Researcher: The target is a calcineurin-like phosphoesterase domain-containing protein from the Terrabacteria group.

Its sequence is: MKILAISDIEEEYLWGNFAAEKLEGVELILSCGDLAPEYLEFLVTMTNVPLLYVHGNHDQKYDFRPPQGCVCIDGSTASVLGLRIAGLGGSMRYKEGSHMYTEEDMCRRARRLDRQIRRQGGLDVFLTHAPAAGWGDLEDRAHLGFRCFNDILERWQPDLMFHGHVHGSYVRELPTETEHDCGTRIINAFGRAETIWPREEGEKMEAKERK

The starting minibinder is: MTLLEYLARRYADNVEAFLAALAEQYERYGYAVVDRPDGGPEIILPSEKDEFFRSVREAVEEYRRRQ

Co-folded model of the target and the binder:
């Protein structure tokens, strides 16, 4: 299964000059948030590829203008071709508004999600907006990762985690992909990222030291 | 409870209307979404459509036979 993950930046490559061959072989689109709902609608309509999304911290417009034909999995699970997915949108709270959470509020959401993951028999992909604490986050309040995401990763050991929110240009040494201590591939989908699930045998990245 | 058992119980009396509604989703978006008994939605891809429709009909027939 070829997966396209998108986040934070509407890619002119896709939106401005769409051609079907640019998404050749993509079977699933995952949005990590902070994208215009019109961009998600465009991709679904032009490709007929299912699109699942969580909210970013700038997605208050979604509360009354959700993208049609896209599937929201923020705070829930989903399944497609045997792929088990769970989603938690939003960022660490730095001001008033929806889609921003304290660690404690996110922990409550994560506990409810954990019960859903158990009912579906496990997890293959974890879709978030913010990173897990220590795995691609920054030190400023708005870009802190969530500690409770690490609890989900350690418990369920999904093959993949996608997040956005943090742009690699902020810190030049931040990799677009790293491997969590539990073995999960963590992919920063800022802009776009493609990957194959299930992972081909023998493909491993050396784990980065947790910051 | 499996997804097919759940759908068979829920749609036994109106299975063709249910499948027609899914066919409309396929026409518009290229995939269909169904509720699961124990989780969030199941996404049914175009490559699965014919087998899924057949399986749902068979599950409804099985359910009806046991009533």
């Amino acid at each position: 299964m070829k997966i396209l993950a998108i986040s934070d930046i509407e890619e002119e490559y896709l939106w401005g000059n769409f051609a079907a061959e640019k998404l050749e072989g993509v079977e699933l689109i995952l949005s990590c948030g902070d994208l215009a709902p019109e961009y998600l609608e465009f991709l679904v309509t032009m490709t007929n590829v299912p699109l699942l999304y969580v909210h970013g911290n700038h997605d208050q417009k979604y509360d009354f203008r959700p993208p049609q034909g896209c599937v929201c999995i923020d705070g829930s699970t989903a399944s497609v071709l045997g792929l088990r997915i769970a989603g938690l949108g939003g960022s660490m709270r730095y001001k008033e508004g929806s889609h921003m959470y304290t660690e404690e509020d996110m922990c409550r959401r994560a506990r409810r999600l954990d019960r859903q993951i158990r009912r579906q028999g496990g997890l293959d992909v974890f879709l978030t907006h913010a990173p897990a604490a220590g795995w691609g986050d920054l030190e400023d309040r708005a870009h802190l990762g969530f500690r409770c995401f690490n609890d989900i990763l350690e418990r369920w050991q999904p093959d993949l985690m996608f997040h956005g929110h943090v742009h690699g240009s902020y810190v030049r040494e931040l990799p677009t992909e790293t491997e969590h201590d539990c073995g999960t591939r963590i992919i920063n989908a800022f802009g776009r990222a493609e990957t194959i699930w299930p992972r081909e045998e023998g493909e491993k990245m050396e784990a980065k030291e947790r910051k | 409870m499996t997804l097919l058992e759940y759908l068979a119980r829920r749609y036994a009396d109106n299975v063709e209307a249910f499948l027609a509604a899914l066919a409309e989703q396929y026409e518009r978006y290229g995939y269909a979404v169904v509720d699961r008994p124990d989780g969030g939605p199941e996404i049914i891809l175009p490559s699965e459509k014919d087998e899924f429709f057949r399986s749902v009909r068979e599950a409804v027939e099985e359910y009806r036979r046991r009533q």

Modeller: Every structure and binding effect discussed here is computed rather than measured.

Researcher: Binder L45, on the second strand, rests against target P50, V80 and L81. Is the predicted effect of L45W on affinity enhancing, neutral or detrimental?

Modeller: Strongly detrimental in the prediction, so the starting design remains our template. The mutant has no reliable placement on the target. Tryptophan may be too bulky for a nonpolar patch that accommodates leucine.

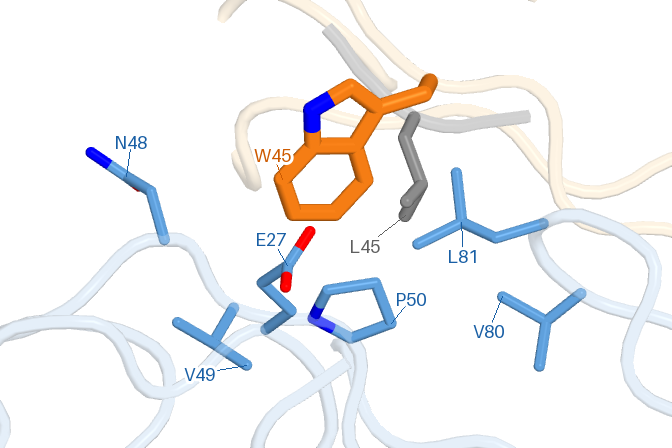
Binder mutation L45W, with the old side chain in gray, the new one in orange, and target residues including P50, V80 and L81 in blue. The close-ups each come from a single predicted structure, whose polar contacts are dashed; only those that persist from model to model count as bonds in the text.

Researcher: Binder G30 sits in a loop and just grazes target N48. How does G30P change predicted affinity?

Modeller: It probably lowers it, so glycine stays. Proline lies against target V44, N48 and V49, but binder Y31 trades target V49 for V71, and binder R36 loses its contact with target S79 and its hydrogen bond to Q120. Proline restricts the backbone, which may shift how the binder sits.

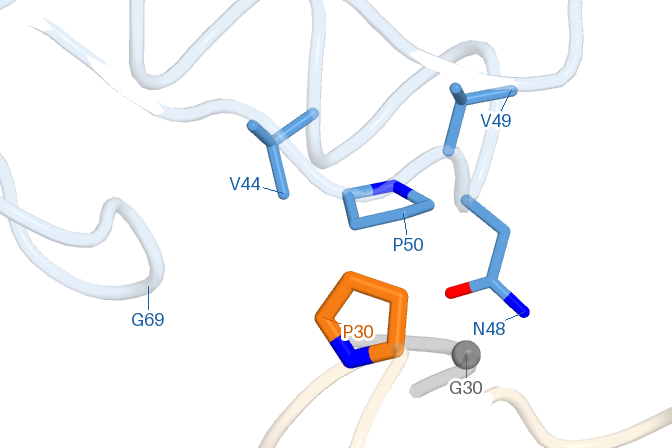
Binder mutation G30P near target V44, N48 and V49.

Researcher: Binder I43, on the second strand, touches target P50, L52, V71 and V80, and pairs backbone to backbone with S79. How would I43L change the interaction?

Modeller: It would be expected to weaken it, and we keep isoleucine. The bound arrangement becomes uncertain. Leucine is the same size, so shape is the likely issue: isoleucine branches next to the backbone, which suits a strand and may fit this surface better.

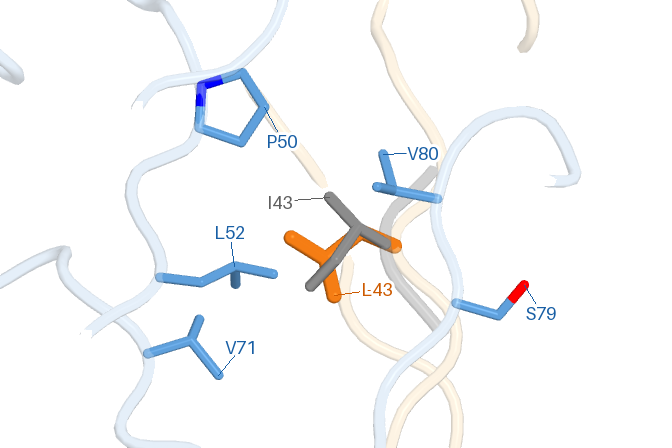
Binder mutation I43L among target P50, L52, V71, S79 and V80.

Researcher: Binder Y29, on the second helix, contacts target V44, Q68 and G69. Binder Y31, on the first strand, lies on target V49 and P50 and hydrogen-bonds to the G69 backbone. Does Y29N with Y31L hurt binding?

Modeller: Yes, predicted binding suffers badly, and neither mutation is kept. No dependable complex emerges. Removing both aromatic rings probably strips away much of the packing here, though this mutant cannot apportion the blame.

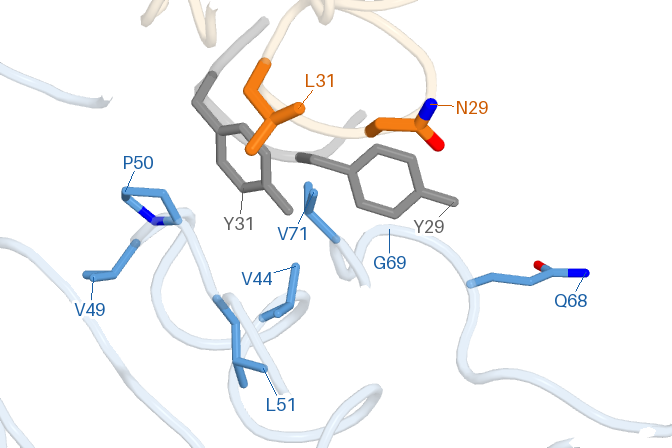
Binder mutations Y29N and Y31L beside target V44, V49, P50, Q68 and G69.

Researcher: Take Y31L alone, replacing that same tyrosine beside target V49, P50 and G69. Is it enhancing, neutral or detrimental?

Modeller: Severely detrimental to computed affinity, so the template stands. The binder again lacks a clear position, even with its Y29 intact. Leucine is hydrophobic, but presumably cannot stand in for a flat ring tipped with a hydrogen-bonding hydroxyl.

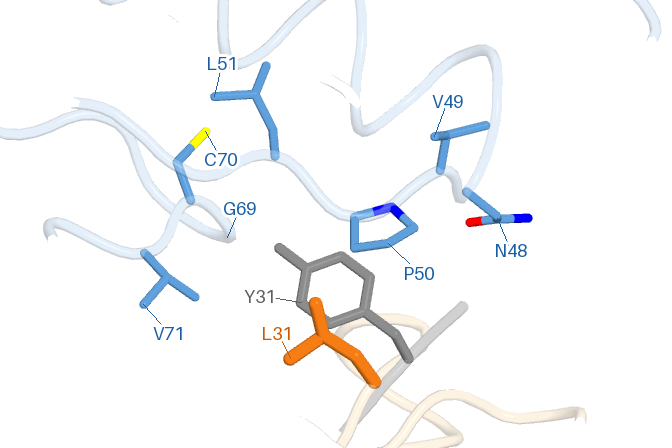
Binder mutation Y31L near target V49, P50 and G69.

Researcher: Binder R36, in a loop, hydrogen-bonds to target T77 and Q120 and lies along A78 and S79. Binder E48, on the third helix, touches target L81. How do R36S and E48I together change affinity?

Modeller: They are predicted to lower it, and both are dropped. The complex is too uncertain to show new contacts. Serine is probably too short to bridge arginine's partners, but E48I could also contribute.

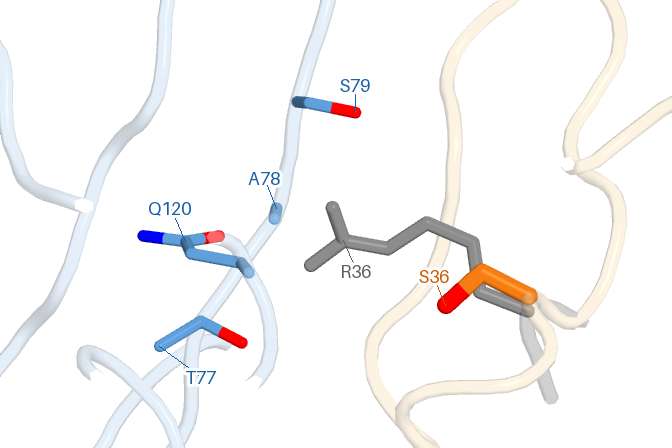
Binder mutation R36S with target T77, A78, S79 and Q120.

Researcher: How would Y29N with R36Q change the interaction? These replace the tyrosine against target V44, Q68 and G69 and the arginine bonded to target T77 and Q120.

Modeller: They would weaken the modelled interaction, so the template is unchanged. Binder N29 only brushes target N48, and binder Q36 finds no lasting partner on the target. Both amides can hydrogen-bond, but they seem to lack the reach of the originals. Either mutation could be responsible.

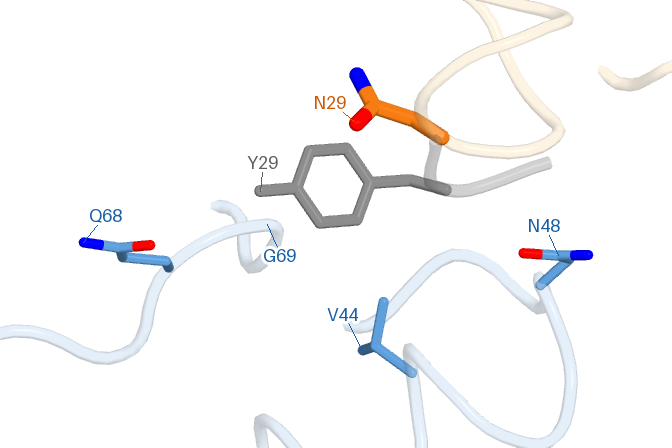
Binder mutation Y29N with target V44, N48, Q68 and G69.

Researcher: Does Y31V hurt binding? It puts valine where the tyrosine meets target V49, P50 and the G69 backbone.

Modeller: Yes, it greatly hurts predicted binding, and tyrosine stays. There is no trustworthy bound structure. Valine suits strands, but that apparently cannot make up for the missing ring and hydroxyl.

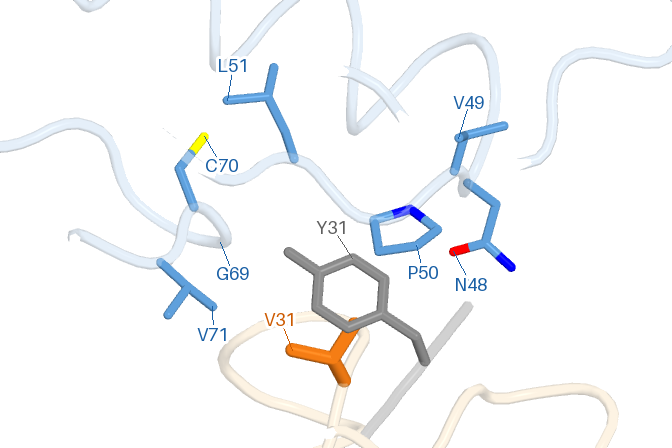
Binder mutation Y31V near target V49, P50 and G69.

Researcher: Binder P46 begins the third helix and makes no consistent contact with the target. How would you classify P46K: enhancing, neutral or detrimental?

Modeller: Enhancing, by prediction, and this mutant becomes the template. Lysine makes no consistent contact either, so the contacts don't explain the gain. A freer backbone or the added positive charge might play a part.

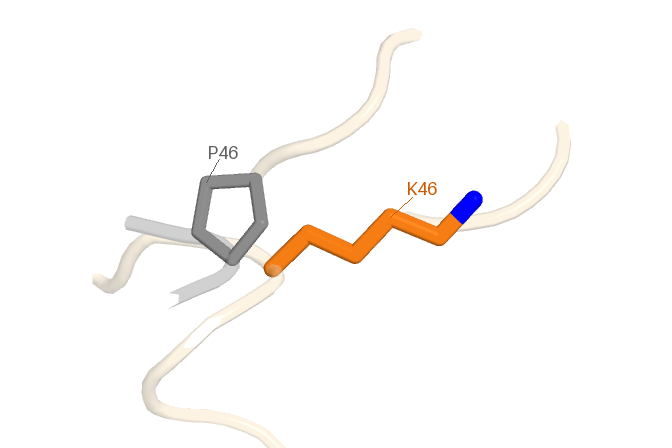
Binder mutation P46K, with no target residue near enough to draw.

Researcher: Binder Y26, on the second helix, and S55, on the third, have no regular contact with the target. How do Y26M and S55L together change affinity?

Modeller: They raise the computed affinity, and both join P46K in the template. Neither new side chain engages the target, but the backbone of binder R28 gains a hydrogen bond to target N48. Methionine and leucine both favor helices and may adjust the binder's own packing. Their separate contributions are unknown.

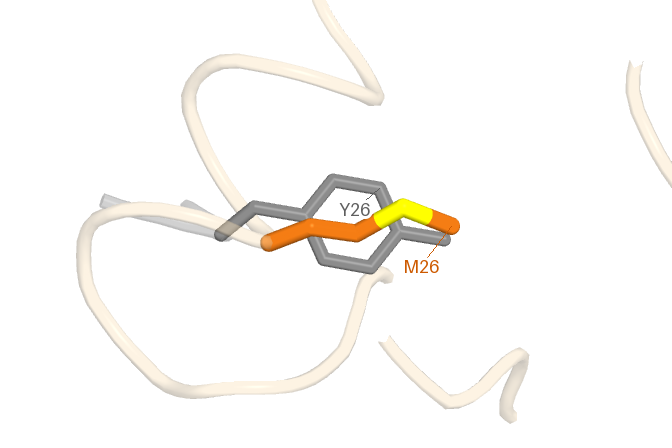
Binder mutation Y26M, with no target residue within drawing distance.

Researcher: In this template, binder Y29 touches target G69, and its backbone hydrogen-bonds to target N48. How would Y29N alone change the interaction?

Modeller: It would weaken it, according to the prediction, so we retain tyrosine. Asparagine merely skims target N48, and binder R28 loses its bond to that residue too. The ring may hold this end of the helix where its backbone can reach the target.

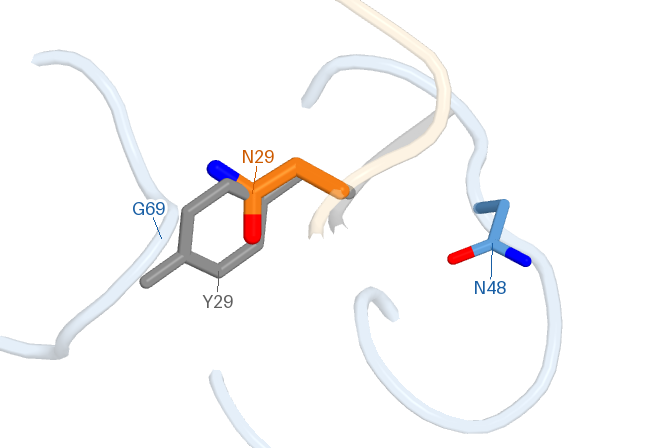
Binder mutation Y29N beside target N48 and G69.

Researcher: Binder V33, on the first strand, makes only glancing contact with target V71. Does V33A hurt binding?

Modeller: No, it helps predicted binding a great deal, and it enters the template. Alanine still hardly reaches target V71, but binder Y29 regains its packing against target V44 and Q68. A smaller side chain may let the neighboring parts of the binder settle more snugly onto the target.

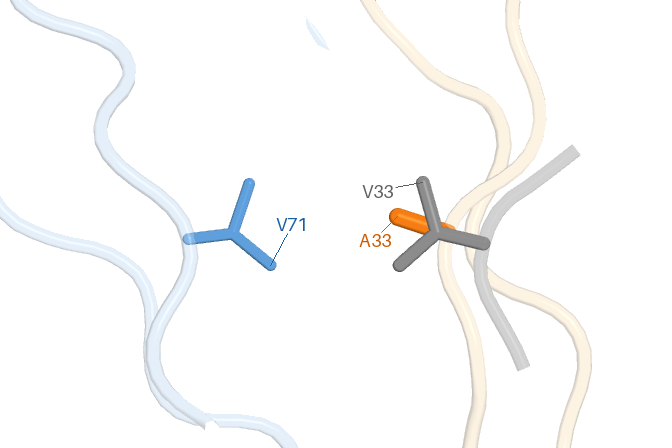
Binder mutation V33A beside target V71.

Researcher: The backbone of binder G40, in a loop, hydrogen-bonds to target T77. Binder E42, on the second strand, touches and hydrogen-bonds to target S79. Is G40L with E42S enhancing, neutral or detrimental?

Modeller: Highly detrimental to modelled affinity, and neither is carried forward. The binder no longer has a well-defined seat. Leucine may crowd or distort a turn that suits glycine, while serine may fall short of target S79. This pair cannot distinguish those explanations.

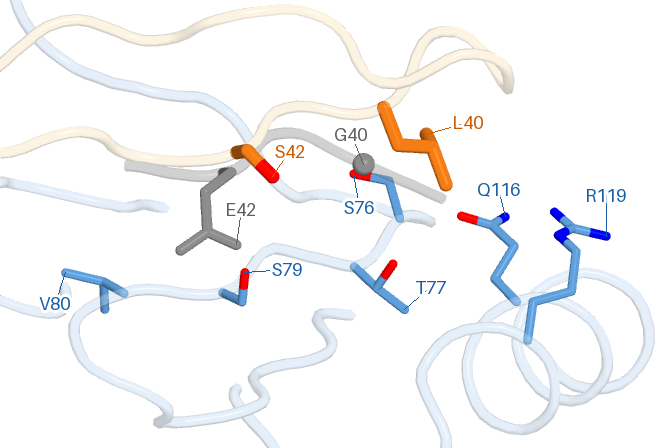
Binder mutations G40L and E42S near target S76, T77, S79 and R119.

Researcher: Binder Y31 now lies against target V44, V49, P50 and V71 and hydrogen-bonds to the backbones of L51 and G69. How does Y31G change affinity?

Modeller: It is expected to lower it, so the template holds. Glycine scarcely meets target P50, and binder Y29 loses its bond to target N48. Elsewhere, the backbone of binder E27 bonds to target N48, while binder I43 and L45 pick up target V71 and V80, respectively. These gains apparently cannot replace the tyrosine. The drop is milder than with leucine or valine, but those were made on a different template.

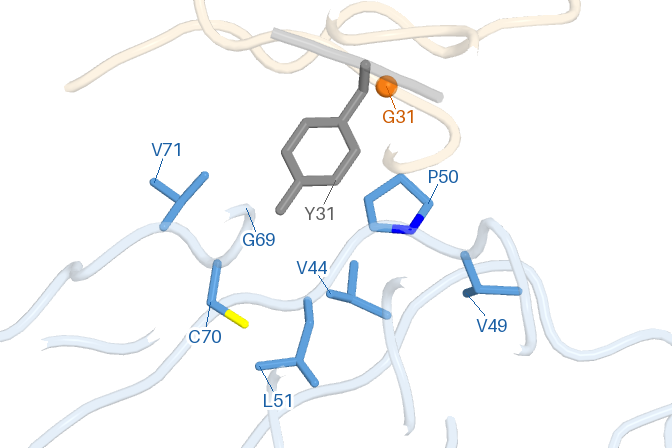
Binder mutation Y31G among target V44, V49, P50, L51, G69 and V71.

Researcher: Binder G30 still only brushes target N48. How would G30P change the interaction in this template?

Modeller: It would sharply weaken the predicted interaction, and glycine stays. Proline presses against target N48, but binder R28 and Y29 lose their backbone bonds to it, and Y29 also loses target V44. The rigid ring probably distorts the turn, which may cost more now that it supports those bonds.

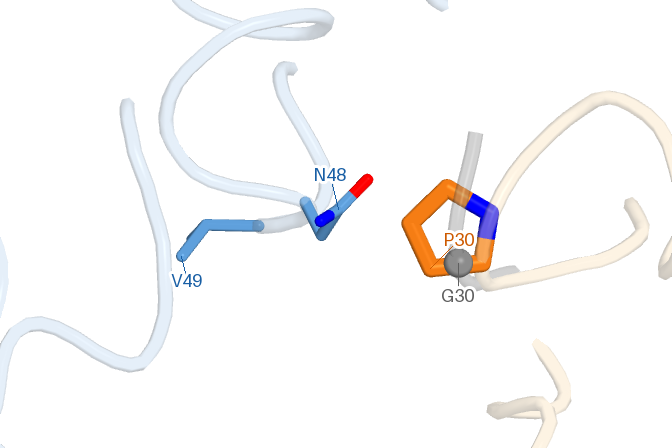
Binder mutation G30P beside target N48 and V49.

Researcher: Which design comes out best overall?

Modeller: The template carrying Y26M, V33A, P46K and S55L. It is predicted to bind far better than the start, and its interface is modelled with confidence.

Its sequence is: MTLLEYLARRYADNVEAFLAALAEQMERYGYAAVDRPDGGPEIILKSEKDEFFRLVREAVEEYRRRQ

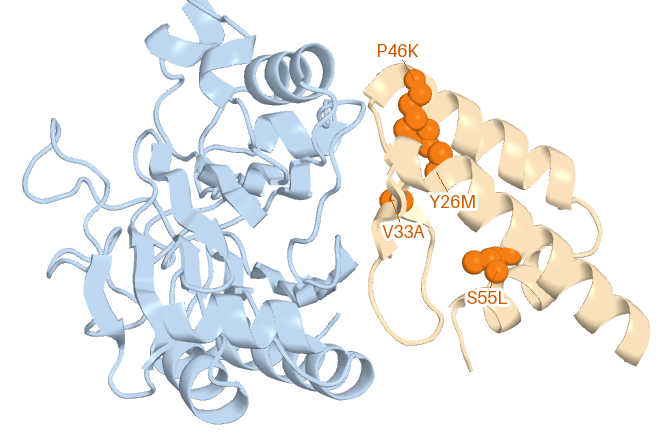
The whole final complex, with the target in pale blue, the binder in pale orange, and side chains that differ from the start as orange spheres.

Researcher: What does this target want from a binder?

Modeller: The predictions favor tyrosines at binder positions 29 and 31. Binder Y31 covers the nonpolar patch of target V44, V49, P50 and V71 while bonding to the target backbone, and leucine, valine and glycine all fare worse there. Binder Y29 packs alongside, on target V44, Q68 and G69, and outperforms asparagine. Between the tyrosines, glycine is favored over proline, in a turn where the backbones of binder R28 and Y29 bond to target N48.

They also favor backbone pairing of binder P41 and I43 with target S79, supported by medium-sized hydrophobic side chains. Binder I43 meets target P50 and V80, and binder L45 meets target P50 and L81. Avoid leucine at binder position 43 and tryptophan at 45.

On the polar side, binder R36 reaches target T77 and Q120, binder D38 rests on target R119, and binder G40 and E42 bond to target T77 and S79, respectively. The predictions support keeping the long arginine, the glycine and the glutamate, though only through paired mutations, and binder D38 is untested.

The predicted gains come from binder positions with little or no target contact: alanine at 33, lysine at 46, and methionine at 26 together with leucine at 55. The favored approach is to preserve the contact residues and vary those that may help position them.